# Side-chain chemistry at a strand edge of a Mur ligase C-terminal domain

The exposed edge of a β-strand poses a particular chemical problem. Its backbone offers hydrogen bonds, but water satisfies these too, so a binder must also suit the surrounding side chains, which here mix aromatic rings and amides with charges of both signs. The target is a bacterial Mur ligase C-terminal domain-containing protein, and the sequence shown may cover only one domain. The starting design is a 71-residue minibinder.

Target sequence: MGRWQTIGNNPRIVCDTGHNEAGIAQILEQINSIPYKKLHIVFGVVDDKNIDSILTMLPKEATYYFCKASIPRALDEKILFEKAAKFNLNGNSFKNVELALESARQNAQKEDFIFVGGSTFVVADLLELGS

Starting binder sequence: SLMINFEVTIITKDGEELPILQRAKVEKAEEELRKFLRIVSRAAKLQQRKKDKSKRVKKVTFEQREVEVDN

In silico complex, binder last:
């Protein structure tokens, strides 16, 4: 549950709880196997340890929608946004998953792909929206 | 290397702050600001449709700041 879970179509929207280097590498391999026109990544993290190594791995061609999960200890989305800019990851920052995902949905065409992840808590907040 | 951060904060009736940020190169500031305002407009519309009226929009603030970025 929460591992490569499709939550929408047209555009396809997938979430995954992977958050360490190995998990992110596996997710990126799966993303690269999918035909899509443009890639949108909704991303928030809890722990800022090793965040630089994760940000180095993320694709620069994607459009990013940084956000903060609802739990108090999640990394501030402005801090994540500023860190990501140093790695040339372009996009916007939003206070929460709902606002970030709405922006991604409005920007995406049906041939695009939307990935949501970076922490189990971002995925939890996302799934709460659908209930 | 000279960048501008655009920041809008949507403030709800119960006082929650919902910042939205975008970074732009200075030479593209007008184009990027137009994109940013569309993003903010869509976010504000979503927020205004909340069933909980206390989560609806009270006010929106705008700020920009120059940011120097190394090569």
């Amino acid at each position: 549950m929460g591992r490569w879970q499709t939550i929408g179509n047209n555009p396809r929207i997938v979430c995954d709880t992977g958050h360490n280097e190995a998990g992110i590498a596996q997710i990126l391999e799966q993303i690269n196997s999918i035909p899509y026109k443009k890639l949108h990544i909704v991303f928030g993290v809890v722990d800022d340890k090793n965040i630089d190594s994760i940000l180095t791995m993320l694709p620069k061609e994607a459009t990013y929608y940084f956000c903060k999960a609802s739990i108090p200890r999640a990394l501030d989305e402005k801090i994540l946004f500023e860190k990501a800019a140093k790695f040339n990851l372009n996009g916007n920052s939003f206070k929460n998953v709902e606002l970030a995902l709405e922006s991604a949905r409005q920007n995406a065409q049906k041939e695009d792909f939307i990935f949501v992840g970076g922490s189990t808590f971002v995925v939890a907040d996302l799934l709460e929206l659908g209930s | 290397s000279l960048m501008i951060n655009f920041e809008v904060t949507i403030i709800t009736k119960d006082g929650e702050e919902l910042p939205i940020l975008q970074r732009a190169k200075v030479e593209k500031a007008e184009e990027e600001l137009r994109k940013f305002l569309r993003i903010v407009s869509r976010a504000a519309k979503l927020q205004q449709r909340k069933k909980d009226k206390s989560k609806r929009v009270k006010k929106v603030t705008f700020e920009q700041r120059e940011v120097e970025v190394d090569n």

Every structure and outcome described here comes from computational prediction, and none from an assay.

In the starting complex, the binder's second strand runs alongside the target strand spanning G91 to F94, with binder P19 and L21 making backbone hydrogen bonds to target K95 and S93, respectively. On one side, binder L21 and R23 meet target F81, and binder E7 forms a salt bridge with target K78. On the other, binder I20 and I39 cover target F94, while the binder's helix extends along target E98, E102 and Q106. Each variant is built from, and compared with, the best design at that point, called the parent.

## 1. R34->K and K53->P

The variant combining R34->K in the binder's helix with K53->P in a loop is predicted to bind better than the starting design. Neither position makes a lasting contact with the target before or after mutation, so the contacts do not explain the gain. Proline restricts the backbone and might steady the loop, while lysine keeps the positive charge of arginine, but the two effects cannot be separated. Both mutations are carried forward.

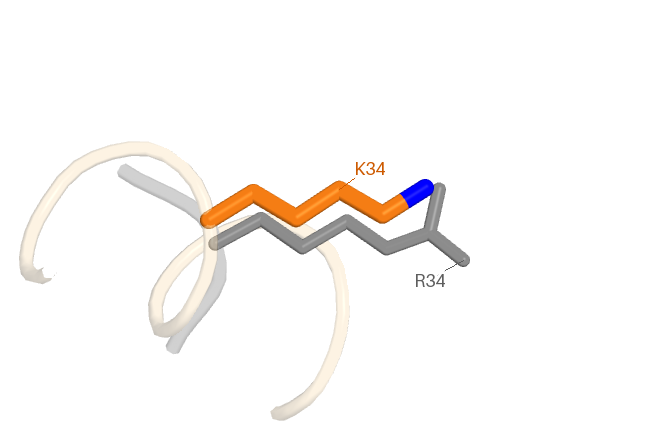
The R34->K site, with no target residue near enough to draw; close-ups show the old side chain in gray, the new one in orange and target residues in blue. Throughout, dashed lines are the polar contacts of just the one model drawn; some don't hold up in repeat predictions, and the text doesn't count them.

## 2. Q22->N and F36->Q

With Q22->N in the second strand and F36->Q in the helix, the binder ranks far lower, and its position on the target becomes uncertain. In the parent, binder Q22 rests against target N92 and hydrogen-bonds to it, while binder F36 grazes the same residue. The variant thus shortens an amide and removes an aromatic ring in one neighborhood. This comparison alone cannot say which matters, and the parent is retained.

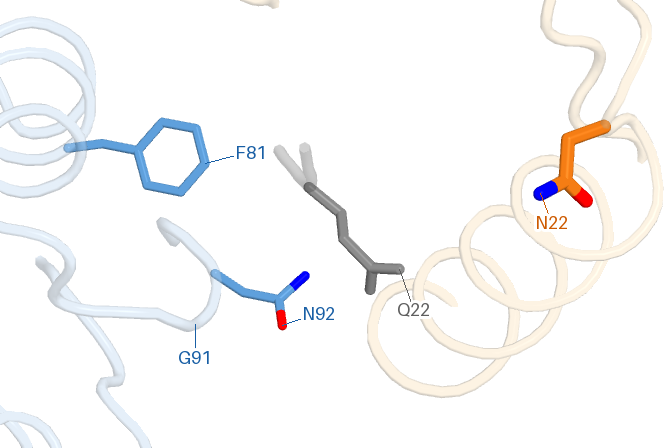
Q22->N near target F81, G91 and N92, with the variant superimposed on the parent's pose.

## 3. F36->Q

On its own, the helix mutation F36->Q gives a much poorer predicted binder, again without a reliable placement. The slight contact between binder F36 and target N92 seems too small to account for this. A plausible inference is that the ring helps hold the binder's helix against its own sheet, a task for which polar glutamine is poorly suited. The parent keeps F36.

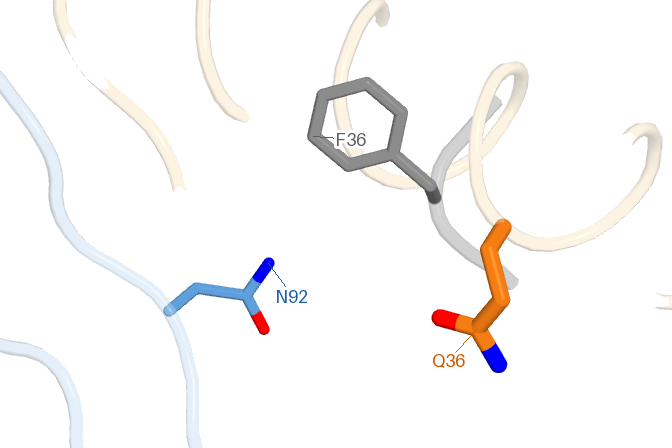
F36->Q beside target N92, with the variant overlaid on the parent's pose.

## 4. E17->R and L21->K

The pair E17->R and L21->K, both in the second strand, is predicted to bind far worse, and no dependable complex emerges. In the parent, binder E17 only brushes target K95, but binder L21 lies against target K78 and F81 and uses its backbone to hydrogen-bond with N92 and S93. Each mutation would bring a positive charge toward a target lysine, and K21 would also replace a branched hydrophobic group beside F81. Either could be responsible, and neither is kept.

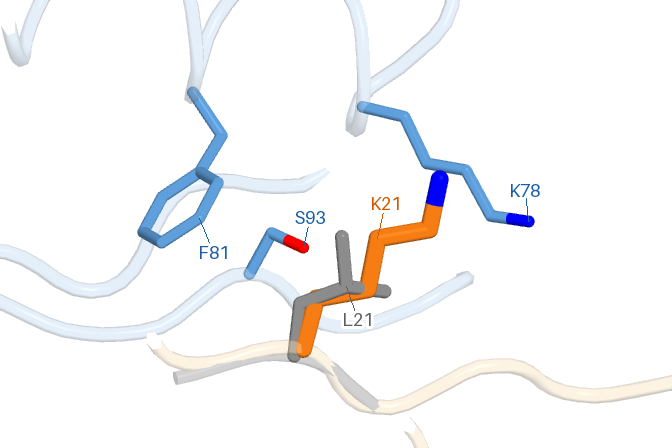
L21->K among target K78, F81 and S93, with the variant placed in the parent's pose.

## 5. Q22->N

The single strand mutation Q22->N ranks far lower than the parent and leaves the binding mode unresolved. Asparagine retains the amide of glutamine but is one methylene shorter, so it may be unable to lie along target N92 and form the same hydrogen bond. It is also generally less favorable in β-strands. Each mutation of variant 2 is therefore enough by itself to cause a large predicted loss, and Q22 stays.

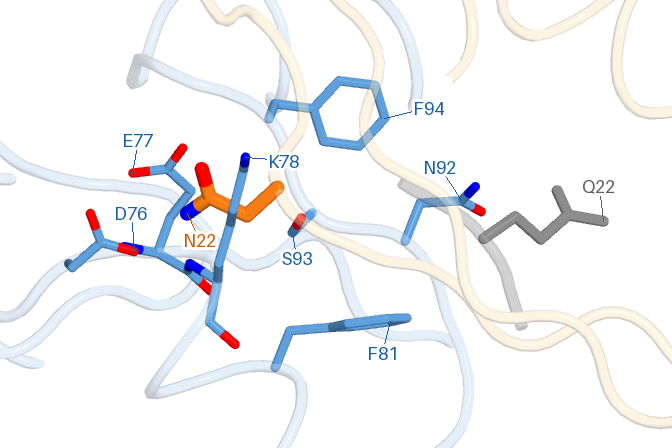
Q22->N in the parent's pose, surrounded by target D76, E77, K78, F81, N92, S93 and F94.

## 6. L21->P

Introducing L21->P in the second strand makes the design a much poorer predicted binder, with no trustworthy pose. The parent's leucine contributes both side-chain contact with target K78 and F81 and backbone hydrogen bonds to N92 and S93. Proline has no amide hydrogen to donate and cannot reach as far, so it probably compromises strand pairing and hydrophobic contact together. The mutation is discarded.

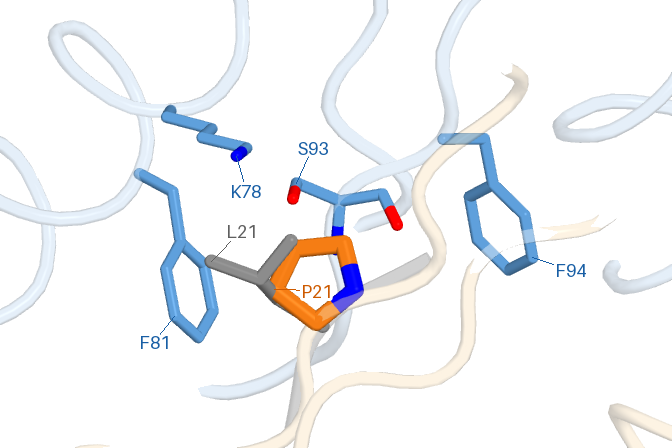
L21->P near target K78, F81, S93 and F94, with the variant superimposed on the parent's pose.

## 7. N5->L

The variant carrying N5->L, in the binder's first strand, is predicted to bind better. The asparagine makes only marginal contact with target E82, whereas the leucine settles against target F81, a ring that suits a nonpolar neighbor. Elsewhere, binder V69 gains contact with target A85 and binder N71 hydrogen-bonds to target N88, while a salt bridge between binder R23 and target E82 is lost. The benefit may therefore reflect a resettling of the sheet against this target helix as much as the new leucine contact. This variant becomes the parent.

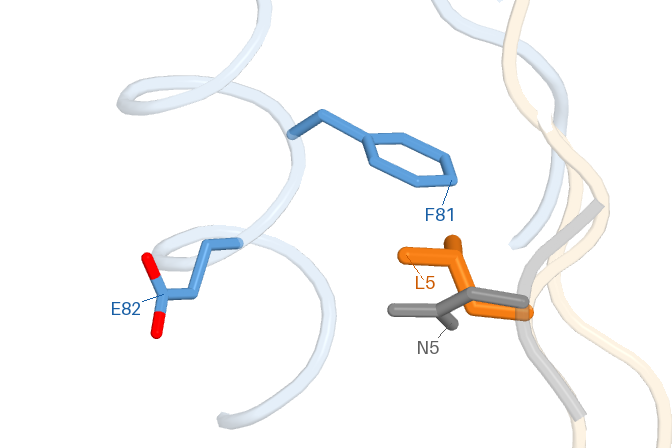
N5->L beside target F81 and E82.

## 8. Q22->P

With Q22->P in the second strand, the binder is predicted to bind far worse and cannot be placed with confidence. Proline lacks the amide with which binder Q22 engages target N92, and it may distort the backbone directly beside the pairing residue L21. Together with Q22->N, the result suggests that this position needs both glutamine's reach and a regular strand conformation. The parent is unchanged.

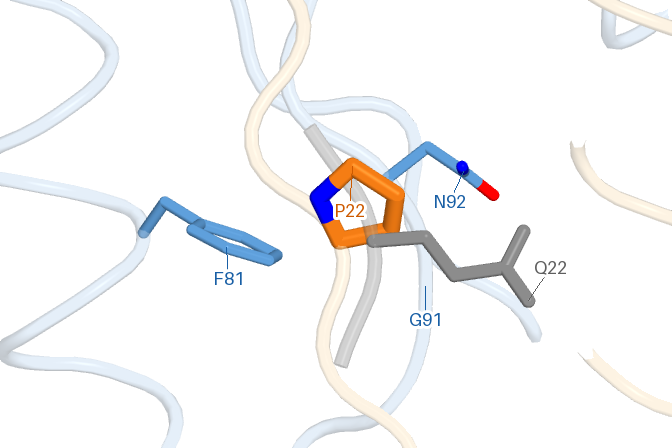
Q22->P near target F81, G91 and N92, with the variant overlaid on the parent's pose.

## 9. P19->S

The mutation P19->S, earlier in the second strand, ranks higher than the parent. Proline lies against target K78 and K95 and makes a backbone hydrogen bond with K95. Serine gives up the side-chain packing, preserves the backbone bond and adds a hydrogen bond to target E77. A small hydroxyl is a good partner for a carboxylate and adds no charge between the lysines, which plausibly explains the gain. S19 is carried forward.

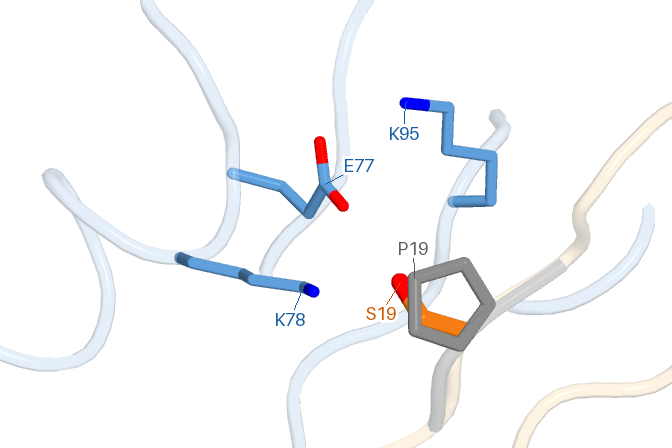
P19->S among target E77, K78 and K95.

## 10. L21->D

Placing an acid in the second strand with L21->D yields a far poorer predicted binder. The aspartate still touches target F81 and keeps the backbone hydrogen bonds to N92 and S93, but it loses leucine's contact with target K78 and forms no salt bridge in its place. A carboxylate against an aromatic ring probably gives up hydration with little in return. Strand pairing alone appears insufficient, and L21 is retained.

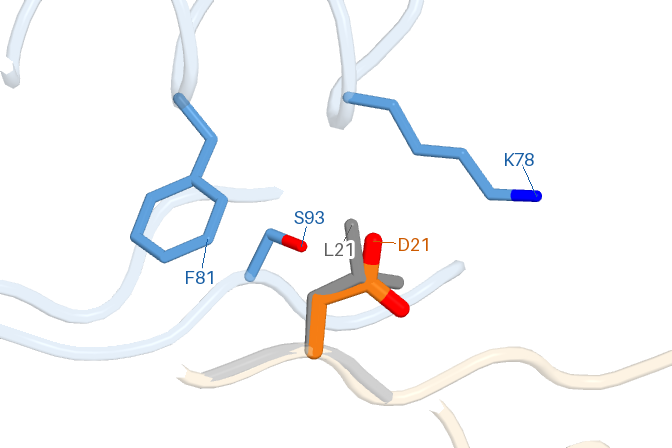
L21->D near target K78, F81 and S93.

## 11. L21->F

The larger hydrophobic residue introduced by L21->F is also predicted to bind far worse. Phenylalanine keeps leucine's backbone bonds and its contacts with target K78 and F81, and it additionally presses on S93. However, the salt bridge from binder E7 to target K78 and the hydrogen bond from binder S19 to target E77 both disappear, and binder R65 comes close to the like-charged K78. The ring seems too bulky to fit without disturbing its polar surroundings, so the parent stands.

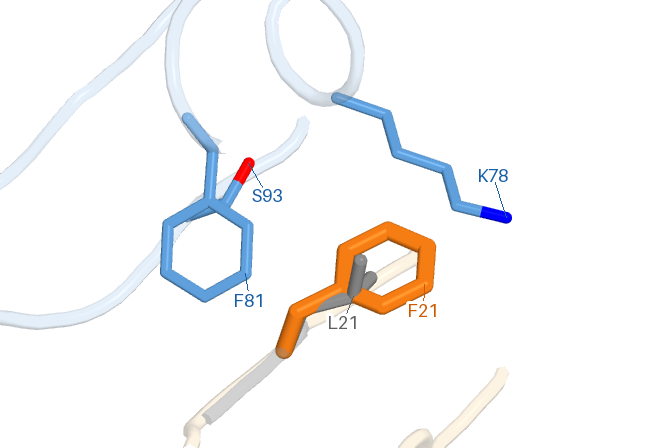
L21->F near target K78, F81 and S93.

## 12. S19->K

The strand variant S19->K ranks far lower. Lysine maintains the backbone bond to target K95 but loses serine's hydrogen bond to E77, and the salt bridge between binder E7 and target K78 also breaks. New contacts from binder L21 to target S93 and from binder R42 to target E102 do not compensate. Although E77 might seem to invite a positive charge, no ion pair forms, and the nearby K78 and K95 probably repel it. Serine remains.

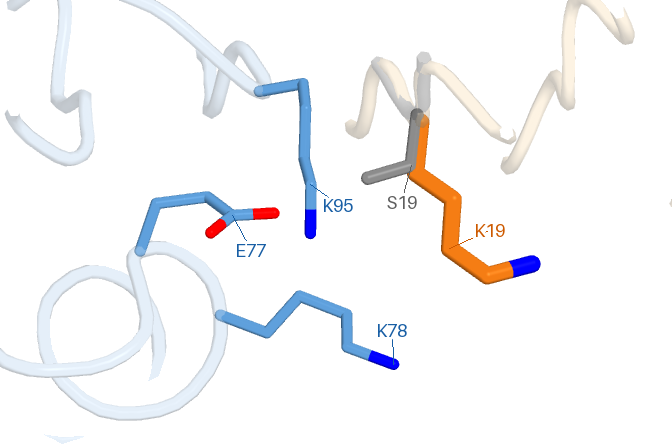
S19->K among target E77, K78 and K95.

## 13. L18->Y and S19->Y

Adjacent tyrosines in the second strand, L18->Y and S19->Y, make a much poorer predicted binder whose pose is uncertain. In the parent, binder L18 rests on target K95 and L99, and binder S19 bonds to target E77 and the K95 backbone. Tyrosine carries its hydroxyl much farther out than serine does, and either ring could crowd the paired strands. The loss cannot be assigned to one position, and neither mutation is adopted.

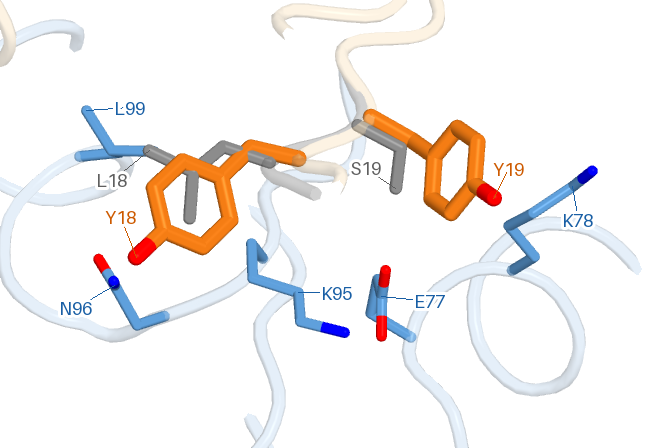
L18->Y and S19->Y near target E77, K78, K95, N96 and L99.

## 14. I20->L and L46->S

Combining I20->L in the second strand with L46->S in the helix is predicted to bind far worse. Leucine at position 20 still contacts target F94, and binder L21 gains a contact with target S93. At position 46, the parent's leucine lies across target E98 and E102, presumably on their methylene groups, whereas serine only skims E102. This lost coverage is the more visible change, but the loss of isoleucine's strand-favoring β-branch could also contribute. Both parent residues are kept.

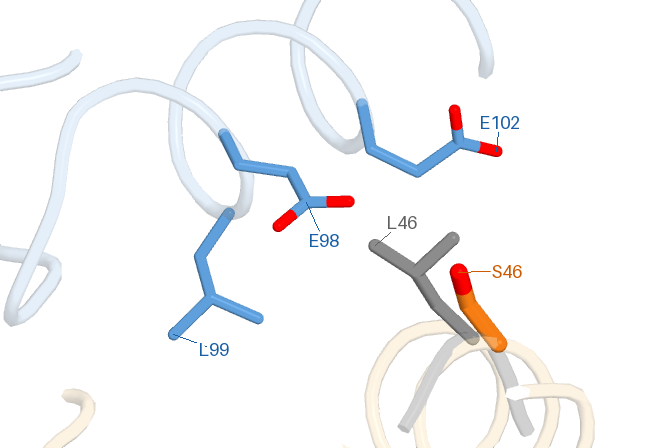
L46->S near target E98, L99 and E102.

## 15. L46->F

The helix variant L46->F ranks about level with the parent. Phenylalanine preserves leucine's contacts with target E98 and E102 and extends to L99. This surface apparently has room for a larger hydrophobic group, unlike the site around binder position 21, but the added contact brings no clear predicted advantage. The parent continues with L46.

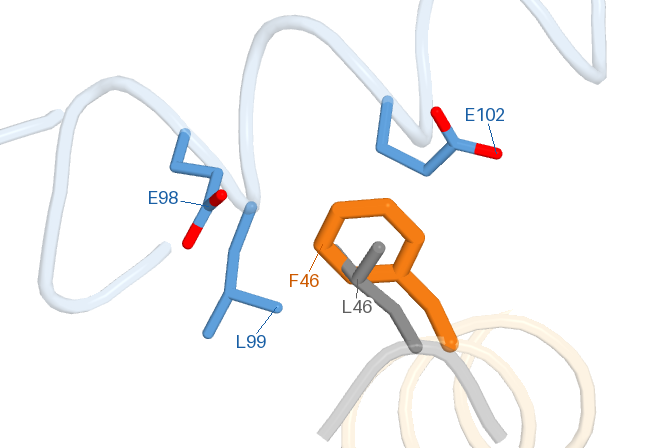
L46->F near target E98, L99 and E102.

## 16. L5->F

The first-strand mutation L5->F is predicted to bind worse. In the current parent, binder L5 only lightly contacts target F81. Phenylalanine meets that ring more fully, and binder R23 gains a hydrogen bond to target N90, so the contacts do not explain the decline. Since leucine outranks both asparagine and phenylalanine, a nonpolar side chain of moderate size may fit best, and L5 is retained.

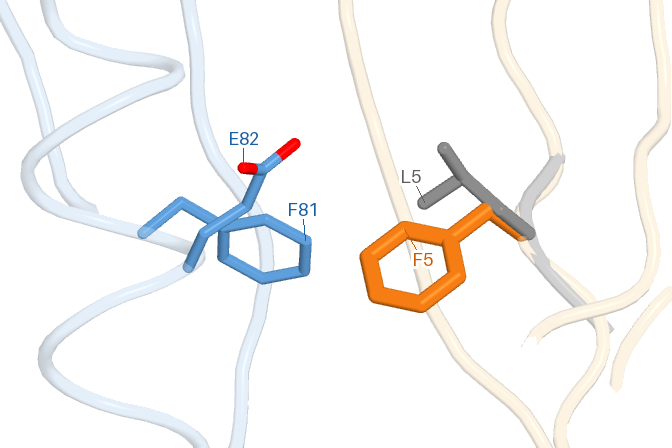
L5->F beside target F81 and E82.

## The resulting design and the preferences of the site

The best design is variant 9, which carries N5->L, P19->S, R34->K and K53->P. It is predicted to bind far better than the starting design, and its interface is modelled with confidence.

Final binder sequence: SLMILFEVTIITKDGEELSILQRAKVEKAEEELKKFLRIVSRAAKLQQRKKDPSKRVKKVTFEQREVEVDN

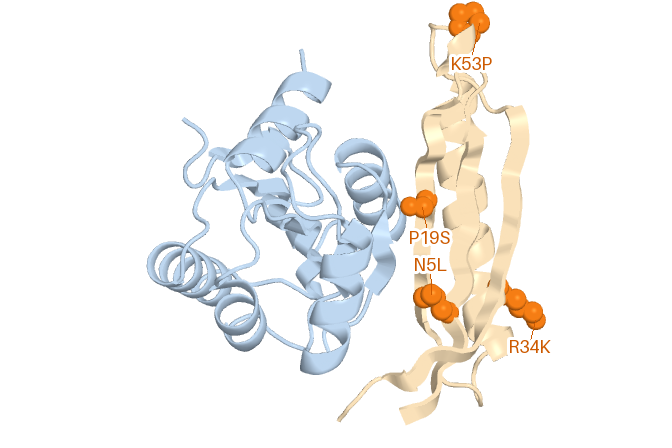
The whole final complex, with the target in pale blue, the binder in pale orange and the side chains that differ from the start as orange spheres.

The predictions favor a binder whose second strand pairs with the target backbone at S93 and K95 and carries closely fitted side chains. Binder position 19 does best with a small, neutral hydrogen-bond donor facing target E77. Position 21 needs a leucine-sized hydrophobe against target K78 and F81, and position 22 needs glutamine's long amide at target N92. Binder L18, I20 and I39 supply nonpolar cover for target L99 and F94, while binder E7 and K50 form salt bridges with target K78 and E98, although none of these is tested alone.

Around this strand, the predictions favor leucine at binder position 5, phenylalanine at 36, and either leucine or phenylalanine at 46. They argue against proline at 21 or 22, an acid or aromatic ring at 21, a shorter amide at 22, lysine at 19 and glutamine at 36. Extra bulk is no dependable route to better predicted binding here, particularly when it disturbs the polar interactions around target E77 and K78.